The starting design was an antibody Fv modelled against a coil-containing protein from Autolykiviridae.

Target sequence: MNKFELVSVEEVLAKMPKSIHQHVELVKEQMRENIQHGYKFNDLYVLFEPWDKTLMVQCVEGKGLNSEFVEALYKAAINNGFEYIQFVTPHKGLHRMVKELKPERVEYRYICKLSEVNL

Starting heavy and light chains: VH: QVQLVQSGGGVVQPRRSLRLSCAASGFTFSLYGMHWVRQAPGKGLEWVAVIRTDGSEKYYADSVKGRFTVSRDNSKNTLYLQMNSLRAEDTSVYYCARLRGYLSFGKLYPSNFDTWGQGTLVTVSS VL: QPVLTQPPSASGSPGQRVTISCSGSSSFSDDFDVNWYQQLPGTAPKLLIYSNIIRRSGVPDRFSGSKSGTSASLAISGLQSEDEAVYYCAAFDDSNNAIGVFGGGTKLTVL

Predicted complex (target, then binder):
Amino acid sequence: MNKFELVSVEEVLAKMPKSIHQHVELVKEQMRENIQHGYKFNDLYVLFEPWDKTLMVQCVEGKGLNSEFVEALYKAAINNGFEYIQFVTPHKGLHRMVKELKPERVEYRYICKLSEVNL
Amino acid sequence: QVQLVQSGGGVVQPRRSLRLSCAASGFTFSLYGMHWVRQAPGKGLEWVAVIRTDGSEKYYADSVKGRFTVSRDNSKNTLYLQMNSLRAEDTSVYYCARLRGYLSFGKLYPSNFDTWGQGTLVTVSS
Amino acid sequence: QPVLTQPPSASGSPGQRVTISCSGSSSFSDDFDVNWYQQLPGTAPKLLIYSNIIRRSGVPDRFSGSKSGTSASLAISGLQSEDEAVYYCAAFDDSNNAIGVFGGGTKLTVL
Repeated sequence: MNKFELVSVEEVLAKMPKSIHQHVELVKEQMRENIQHGYKFNDLYVLFEPWDKTLMVQCVEGKGLNSEFVEALYKAAINNGFEYIQFVTPHKGLHRMVKELKPERVEYRYICKLSEVNL
Repeated sequence: QVQLVQSGGGVVQPRRSLRLSCAASGFTFSLYGMHWVRQAPGKGLEWVAVIRTDGSEKYYADSVKGRFTVSRDNSKNTLYLQMNSLRAEDTSVYYCARLRGYLSFGKLYPSNFDTWGQGTLVTVSS
Repeated sequence: QPVLTQPPSASGSPGQRVTISCSGSSSFSDDFDVNWYQQLPGTAPKLLIYSNIIRRSGVPDRFSGSKSGTSASLAISGLQSEDEAVYYCAAFDDSNNAIGVFGGGTKLTVL
């Protein structure tokens, strides 16, 4: 089941202030141009940018970052035809939660080839 | 279709000036950082300059700093490179390139140059 | 000053496998991303591989990228005459990631 709910630009700005920081106008325009998309997963907010065959997880903010989110992300990416998930994070919590995706870690940058993941 | 079409090259004498243009189409130009990369005859690629989406930040290679100015007009979807005080070593094919980048936790990160213009030859000759 | 070092040339016969190396200078961290560009004679560079390993859509699967620490590699299997080109690795400067860095390029000759 896809538990990701699309959210408005206004809700992203209200709920993800730390992730957006000084880039408010850029995020607003990218969302309006359908370059990136805001979603809600329980109390967690996420920005996604699809590009080429990669789903970029740009930002995650809120409560409930757990294995349920990681499994839902993996399934959503595969169901939408992506071959890779990529993200960069300074947060150890997200780092630990994505271990099941078998990332090729390059410091805080993670690239996951979905065909090599068995969940 | 994402496209970068360049113009403005030619043969010019040393110490003179030239302006290159790079016209963008098929994407929202104002959302992308833009770069200039050059290649001297028979040589490799050399990064030259970058301008951010709104024109607020610009950076230059040491070899051109003080002589070249990058600019953009987002209303015309056009990137420019003003080259002053030209030298023989500036002879190159000049490429414009679109930067693909991403936002992560309040920071912008570069990724790659996903689209390139066709190149414009500048020859600086006495 | 960050530097990416490539061999100036490489060669192989049709059907063979060729590997092109790219070494980052000590100013690069172990986690920098490498991209690979192909430049066919008389044309602009084209993005082949991004994020160390990801093949751009439309690039044949005989091209592959890998990276270990500050060393990256482009492999071409099943070599074909149209693969004759110059290959550049590229990255962004760790100290100012607005600044691009290109390797010197490797001219691949198909024998």

Numbering is sequential along each chain. All structures and outcomes were computed, not measured, with each effect reflecting how a predictive model rated the interface.

Heavy-chain CDR-H1 lay against the target helix carrying Glu29, Gln30 and Glu33. The long CDR-H3 stretched from target Glu49 and Trp51 across Met56, Gln58 and Val88 to Ser19 and His23. Light-chain CDR-L2 and the adjoining Tyr50 met the target's Trp51–Thr54 turn and nearby strands, while light-chain Asp33 paired with target Arg109. This design was the first running best.

## Candidate 1: heavy-chain 107

Heavy-chain lysine 107, which only grazed target His23, was changed to arginine. The candidate scored level with the running best and was not kept. Arginine found no lasting contact, so exchanging positive side chains here apparently mattered little.

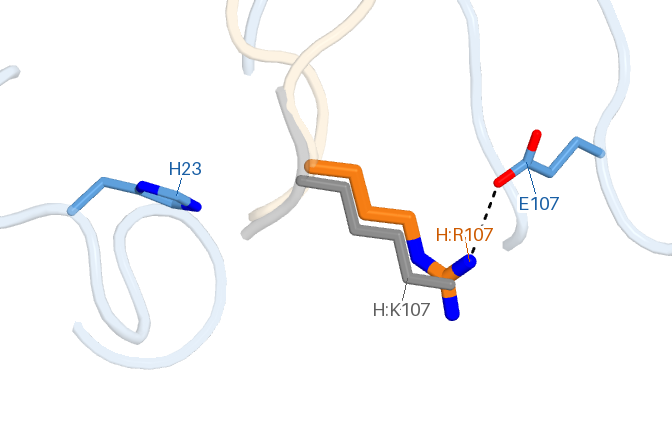
Heavy-chain lysine 107 to arginine near target His23 and Glu107, with the old side chain gray, the new one orange and target residues blue. Here and below, any dashes link polar atoms that lie close in one sampled model; the description keeps to bonds found in a majority of the models.

## Candidate 2: heavy-chain 53

In CDR-H2, heavy-chain threonine 53 had no regular partner on the target and was changed to tyrosine. This scored above the running best and replaced it. The ring packed against target Leu26, probably covering a hydrophobic patch that threonine was too short to reach.

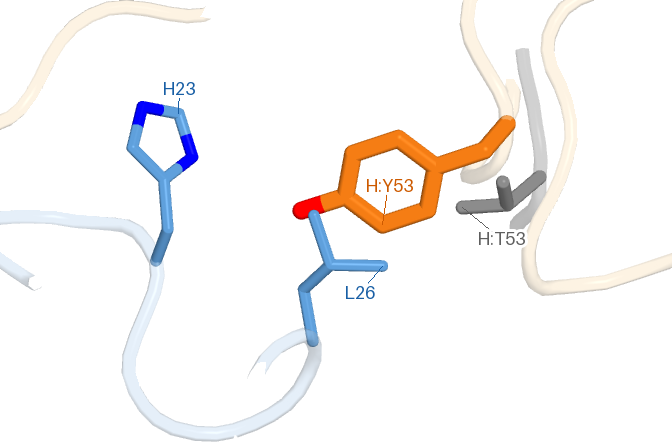
Heavy-chain threonine 53 to tyrosine, with target His23 and Leu26.

## Candidate 3: heavy-chain 53 and 107, light-chain 98

This candidate changed heavy-chain tyrosine 53 to threonine, heavy-chain lysine 107 to serine and light-chain alanine 98 to tyrosine. Tyr53 had rested on target Leu26, Lys107 had brushed target His23, and Ala98 had no steady contact.

A predicted loss followed, and the changes were dropped. The Leu26 packing disappeared, while the other positions gained nothing. Given candidate 2, removing the ring was the likeliest cause.

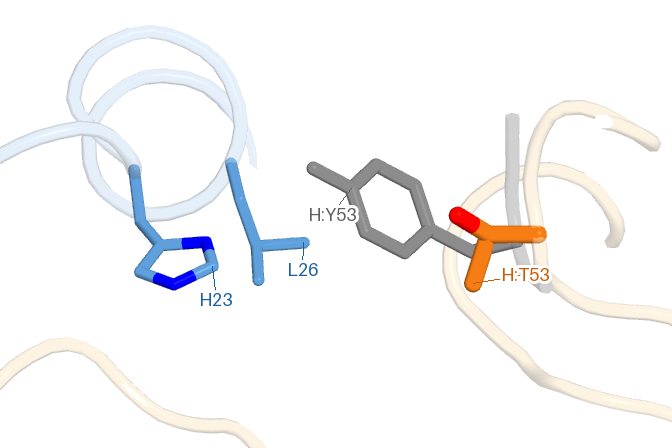
Heavy-chain tyrosine 53 to threonine, with target His23 and Leu26.

## Candidate 4: light-chain 50, 51 and 53

Light-chain tyrosine 50 was changed to phenylalanine, serine 51 to arginine and isoleucine 53 to phenylalanine. On the target, Tyr50 had packed against Trp51 and Asp52 and hydrogen-bonded to Asp52 and Thr54. Ser51 had hydrogen-bonded to target Gln86, and Ile53 had touched target Tyr84 and Ile111.

The candidate scored far below the running best and was discarded. It could not be placed reliably on the target. Lost hydroxyls and added bulk may have spoiled a close fit, but no single change could be blamed.

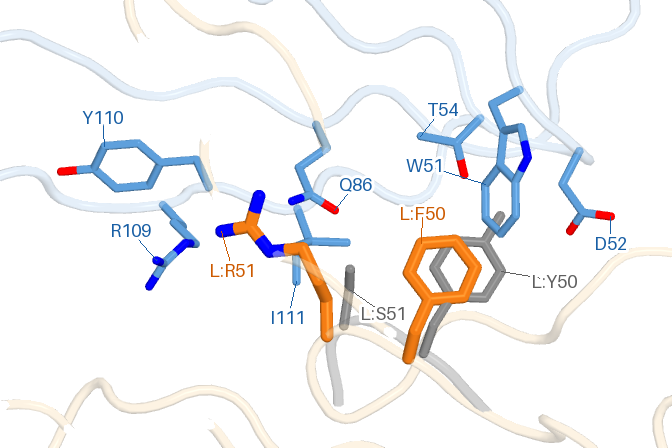
Light-chain serine 51 to arginine and tyrosine 50 to phenylalanine, overlaid on the earlier pose, with target Trp51, Asp52, Thr54 and Gln86.

## Candidate 5: heavy-chain 107

Heavy-chain lysine 107, still at the fringe of target His23, was changed to arginine, now with heavy-chain Tyr53 present. The prediction hardly moved, and lysine stayed. Arginine also just brushed His23, consistent with a peripheral position.

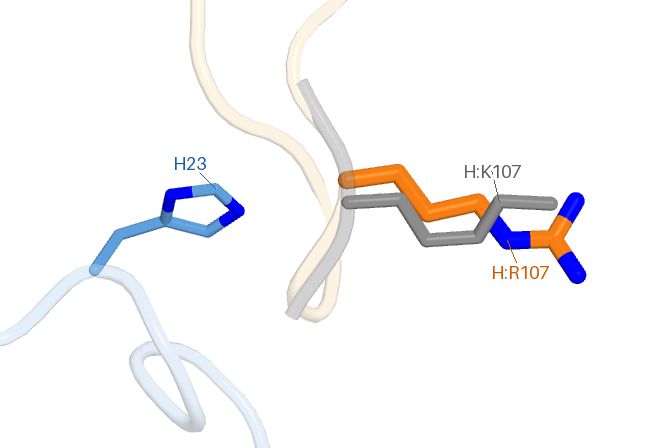
Heavy-chain lysine 107 to arginine, beside target His23.

## Candidate 6: heavy-chain 32 and 105, light-chain 51

Heavy-chain tyrosine 32 to lysine and phenylalanine 105 to valine came with light-chain serine 51 to proline. The old residues had, respectively, grazed target Ile35, packed on target Pro90 and hydrogen-bonded to target Gln86.

The result was a large predicted loss, so none was kept. Heavy-chain Lys32 made no steady contact, though Val105 still reached Pro90. Light-chain Pro51 lay against target Gln86 and Ile111 without the hydrogen bond, and light-chain Arg56 lost its salt bridge to target Asp52. Proline may have distorted CDR-L2, although its effect was not isolated.

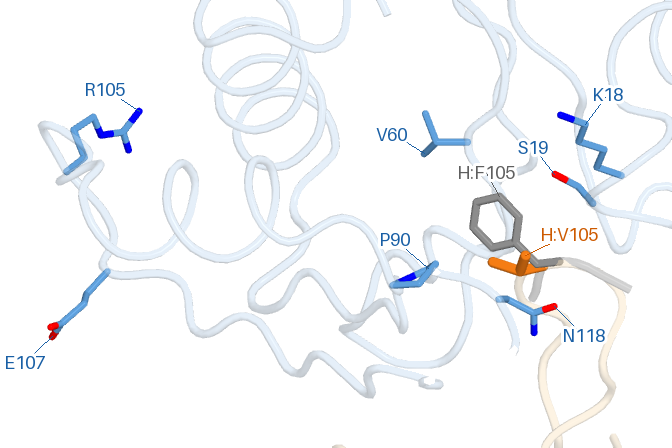
Heavy-chain phenylalanine 105 to valine, with target Ser19, Val60 and Pro90.

## Candidate 7: heavy-chain 28

Heavy-chain threonine 28, hydrogen-bonded to target Glu33, was changed to proline. Scoring above the running best, this candidate took its place. Proline packed against target Glu33 and Ile35, and heavy-chain Tyr32 also settled onto Ile35. A stiffer CDR-H1 with more nonpolar contact plausibly outweighed the lost hydrogen bond.

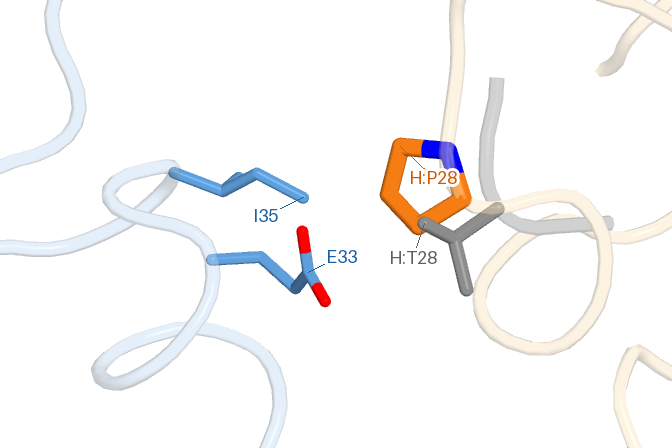
Heavy-chain threonine 28 to proline, with target Glu33 and Ile35.

## Candidate 8: heavy-chain 100 and 105, light-chain 95

Heavy-chain arginine 100 was changed to lysine, heavy-chain phenylalanine 105 to tyrosine and light-chain serine 95 to aspartate. Arg100 had formed a salt bridge with target Glu49 and packed on target Trp51. Phe105 had touched target Thr89 and Pro90, while Ser95 had no regular partner.

Together they gave a predicted gain and became the running best. Lys100 preserved arginine's contacts, and Asp95 made no lasting ones. Tyr105 shifted onto target Cys59 and hydrogen-bonded to the backbone of target Val60. That bond was an appealing explanation, but the changes were never tested separately.

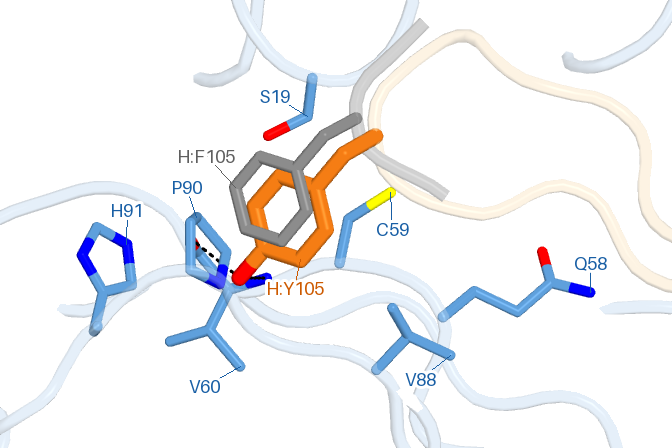
Heavy-chain phenylalanine 105 to tyrosine, with target Cys59, Val60 and Pro90.

## Candidate 9: light-chain 55

Light-chain arginine 55 was changed to tyrosine. Its backbone had hydrogen-bonded to target Lys53, with their positive charges close together. The score was essentially unchanged, and arginine remained. Tyrosine kept the bond and packed on Lys53, but light-chain Arg56 lost contact with target Trp51 and Asp52, perhaps cancelling any relief from repulsion.

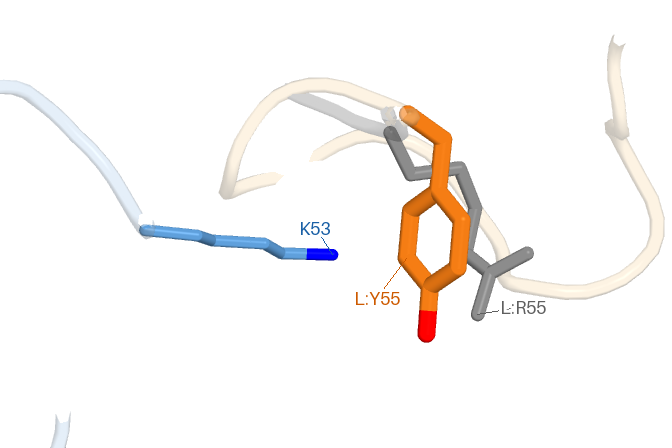
Light-chain arginine 55 to tyrosine, beside target Lys53.

## Candidate 10: light-chain 50

Light-chain tyrosine 50, the framework residue touching target Trp51, Asp52 and Thr54, was changed to glutamate. This scored below the running best and was set aside. Glutamate lost tyrosine's packing and hydrogen bonds and put a negative charge near Asp52. Both effects probably contributed.

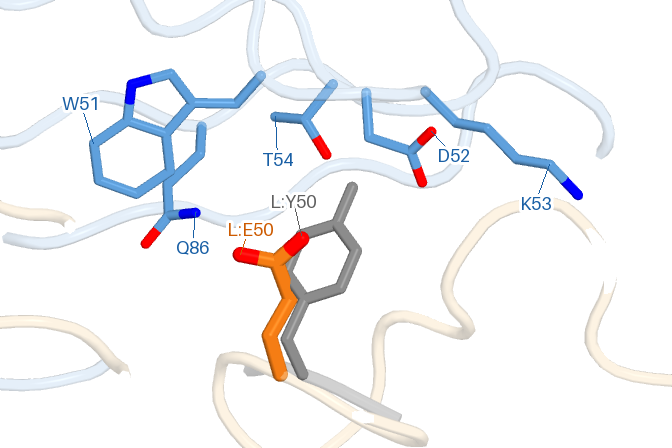
Light-chain tyrosine 50 to glutamate, with target Trp51, Asp52 and Thr54.

## Candidate 11: heavy-chain 103 and 112, light-chain 33

The changes were heavy-chain leucine 103 to phenylalanine, heavy-chain asparagine 112 to glycine and light-chain aspartate 33 to glutamate. Leu103 had packed on target His23, Asn112 had skimmed target Trp51, and Asp33 had paired with target Arg109.

The predicted loss was large, and the running best stood. Phe103 spread across target Ser19, Ile20, His23, Val27 and Cys59, Gly112 had no steady contact, and Glu33 kept the salt bridge. Meanwhile, light-chain Tyr50 and Arg55 lost hydrogen bonds to target Asp52 and Lys53. A bulkier, more flexible CDR-H3 may have shifted the antibody, gaining contact locally at a cost elsewhere.

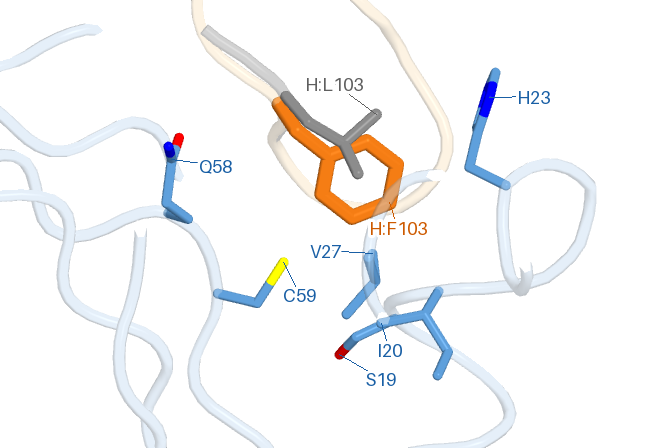
Heavy-chain leucine 103 to phenylalanine, with target Ser19, Ile20, His23, Val27 and Cys59.

## Candidate 12: light-chain 50

Light-chain tyrosine 50, seated against the target's Trp51–Thr54 turn, was changed to arginine. The candidate roughly tied the running best and was not adopted. Arginine packed on target Trp51 and hydrogen-bonded to target Thr54 and Gln86, although heavy-chain Lys100 lost its salt bridge to target Glu49. Unlike glutamate, arginine seemingly supplied suitable packing and hydrogen bonding without repelling target Asp52.

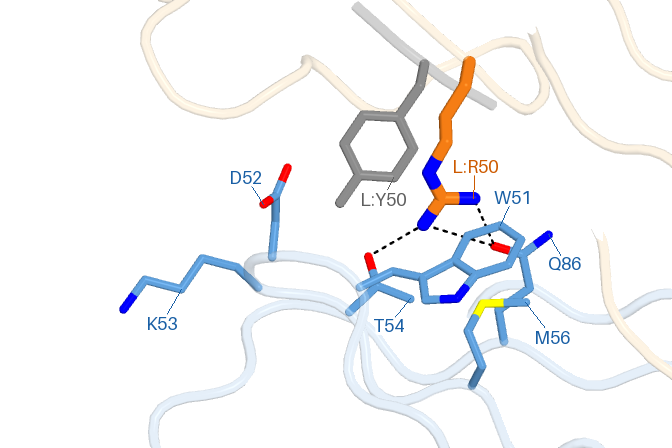
Light-chain tyrosine 50 to arginine, with target Trp51, Asp52, Thr54 and Gln86.

## Candidate 13: light-chain 33

Light-chain aspartate 33, the salt-bridge partner of target Arg109, was changed to glutamate on its own. Neither gain nor loss emerged, so aspartate stayed. The bridge survived the extra length, suggesting that candidate 11's loss involved its heavy-chain changes.

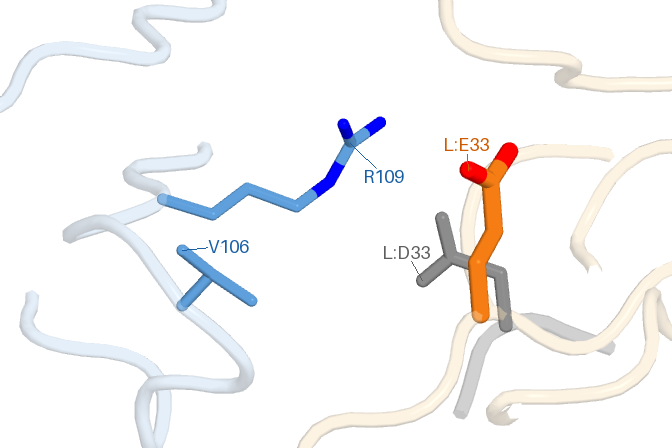
Light-chain aspartate 33 to glutamate, with target Val106 and Arg109.

## Candidate 14: heavy-chain 101 and 108, light-chain 31

Heavy-chain glycine 101 to lysine and leucine 108 to threonine were combined with light-chain aspartate 31 to glutamate. Gly101 had lightly touched target Glu49, Leu108 had packed on target His23, and Asp31 had met target Val106.

The combination scored below the running best and was dropped. Lys101 formed no salt bridge with Glu49, Thr108 still touched His23, and Glu31 moved onto target Glu107. These contacts did not clearly explain the loss.

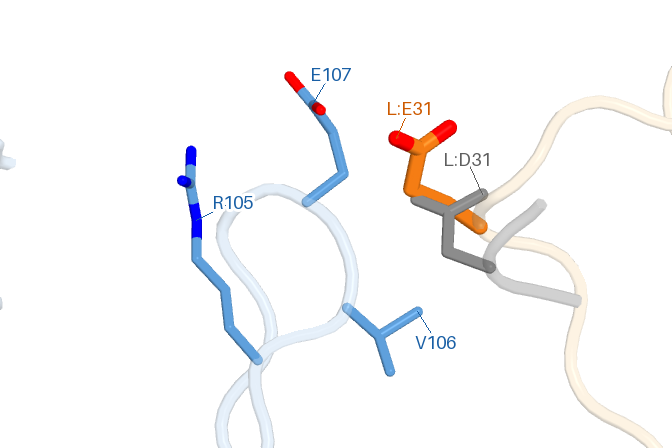
Light-chain aspartate 31 to glutamate, with target Arg105, Val106 and Glu107.

## Candidate 15: light-chain 29

Light-chain serine 29, a CDR-L1 residue without lasting target contact, was changed to threonine. The score held steady, and the change was not retained. Threonine found no partner either, which probably made its extra methyl group irrelevant.

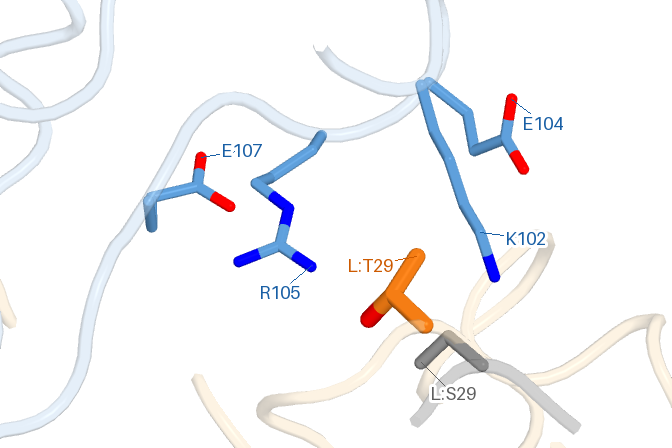
Light-chain serine 29 to threonine, with target Lys102, Glu104, Arg105 and Glu107.

## Candidate 16: heavy-chain 102

Heavy-chain tyrosine 102, which packed on target Met56, was changed to proline. The candidate fell far below the running best and was discarded. Proline only skimmed target Gln30 and Glu49. Further along CDR-H3, Gly106 lost its backbone hydrogen bond to target Ser19, and Leu108 left target His23. Proline probably both removed useful packing and reshaped the loop.

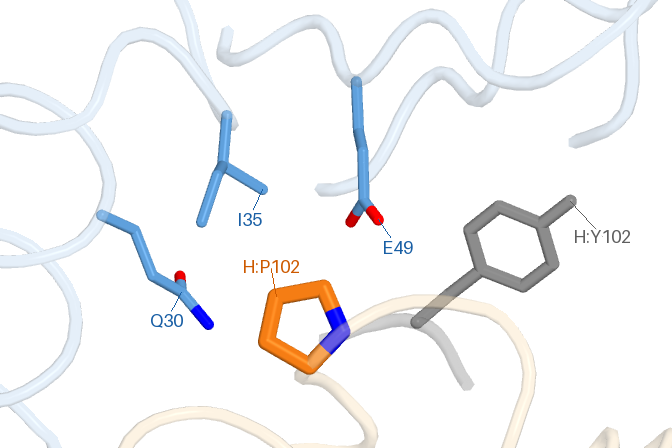
Heavy-chain tyrosine 102 to proline, with the old binder overlaid on the new pose and target Gln30, Ile35 and Glu49 drawn.

## The final design

Candidate 8 was the best overall. It carried heavy-chain Pro28, Tyr53, Lys100 and Tyr105 and light-chain Asp95. It scored far above the start, with moderate confidence in its predicted interface.

Final sequences: VH: QVQLVQSGGGVVQPRRSLRLSCAASGFPFSLYGMHWVRQAPGKGLEWVAVIRYDGSEKYYADSVKGRFTVSRDNSKNTLYLQMNSLRAEDTSVYYCARLKGYLSYGKLYPSNFDTWGQGTLVTVSS VL: QPVLTQPPSASGSPGQRVTISCSGSSSFSDDFDVNWYQQLPGTAPKLLIYSNIIRRSGVPDRFSGSKSGTSASLAISGLQSEDEAVYYCAAFDDDNNAIGVFGGGTKLTVL

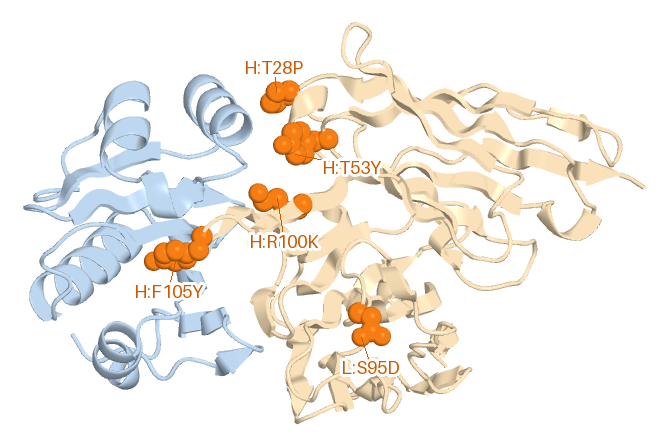
The final complex, with the target pale blue, the binder pale orange and side chains that differ from the start as orange spheres.

## What the predictions favored

Along the target helix, the predictions favored added packing: tyrosine at heavy-chain 53 against Leu26, and proline at heavy-chain 28 against Glu33. These were the only gains traced to single changes.

In heavy-chain CDR-H3, they favored keeping Tyr102 on target Met56, with Leu103, Gly106 and Leu108 around target His23. The best design also had a positive side chain at 100 facing target Glu49 and a tyrosine at 105 reaching the backbone of target Val60, though neither was tested alone.

Light-chain position 50 suited a large hydrogen-bond donor able to pack on target Trp51, either tyrosine or arginine. Either acidic residue served at light-chain 33, opposite target Arg109. Light-chain Ser51 seemed worth preserving for its bond to target Gln86, although it was only replaced in combinations.

The predictions argued against negative charge at light-chain 50, proline at heavy-chain 102, and rebuilding light-chain 50, 51 and 53 together. Conservative changes at the fringe, such as heavy-chain 107 and light-chain 29, offered no predicted benefit.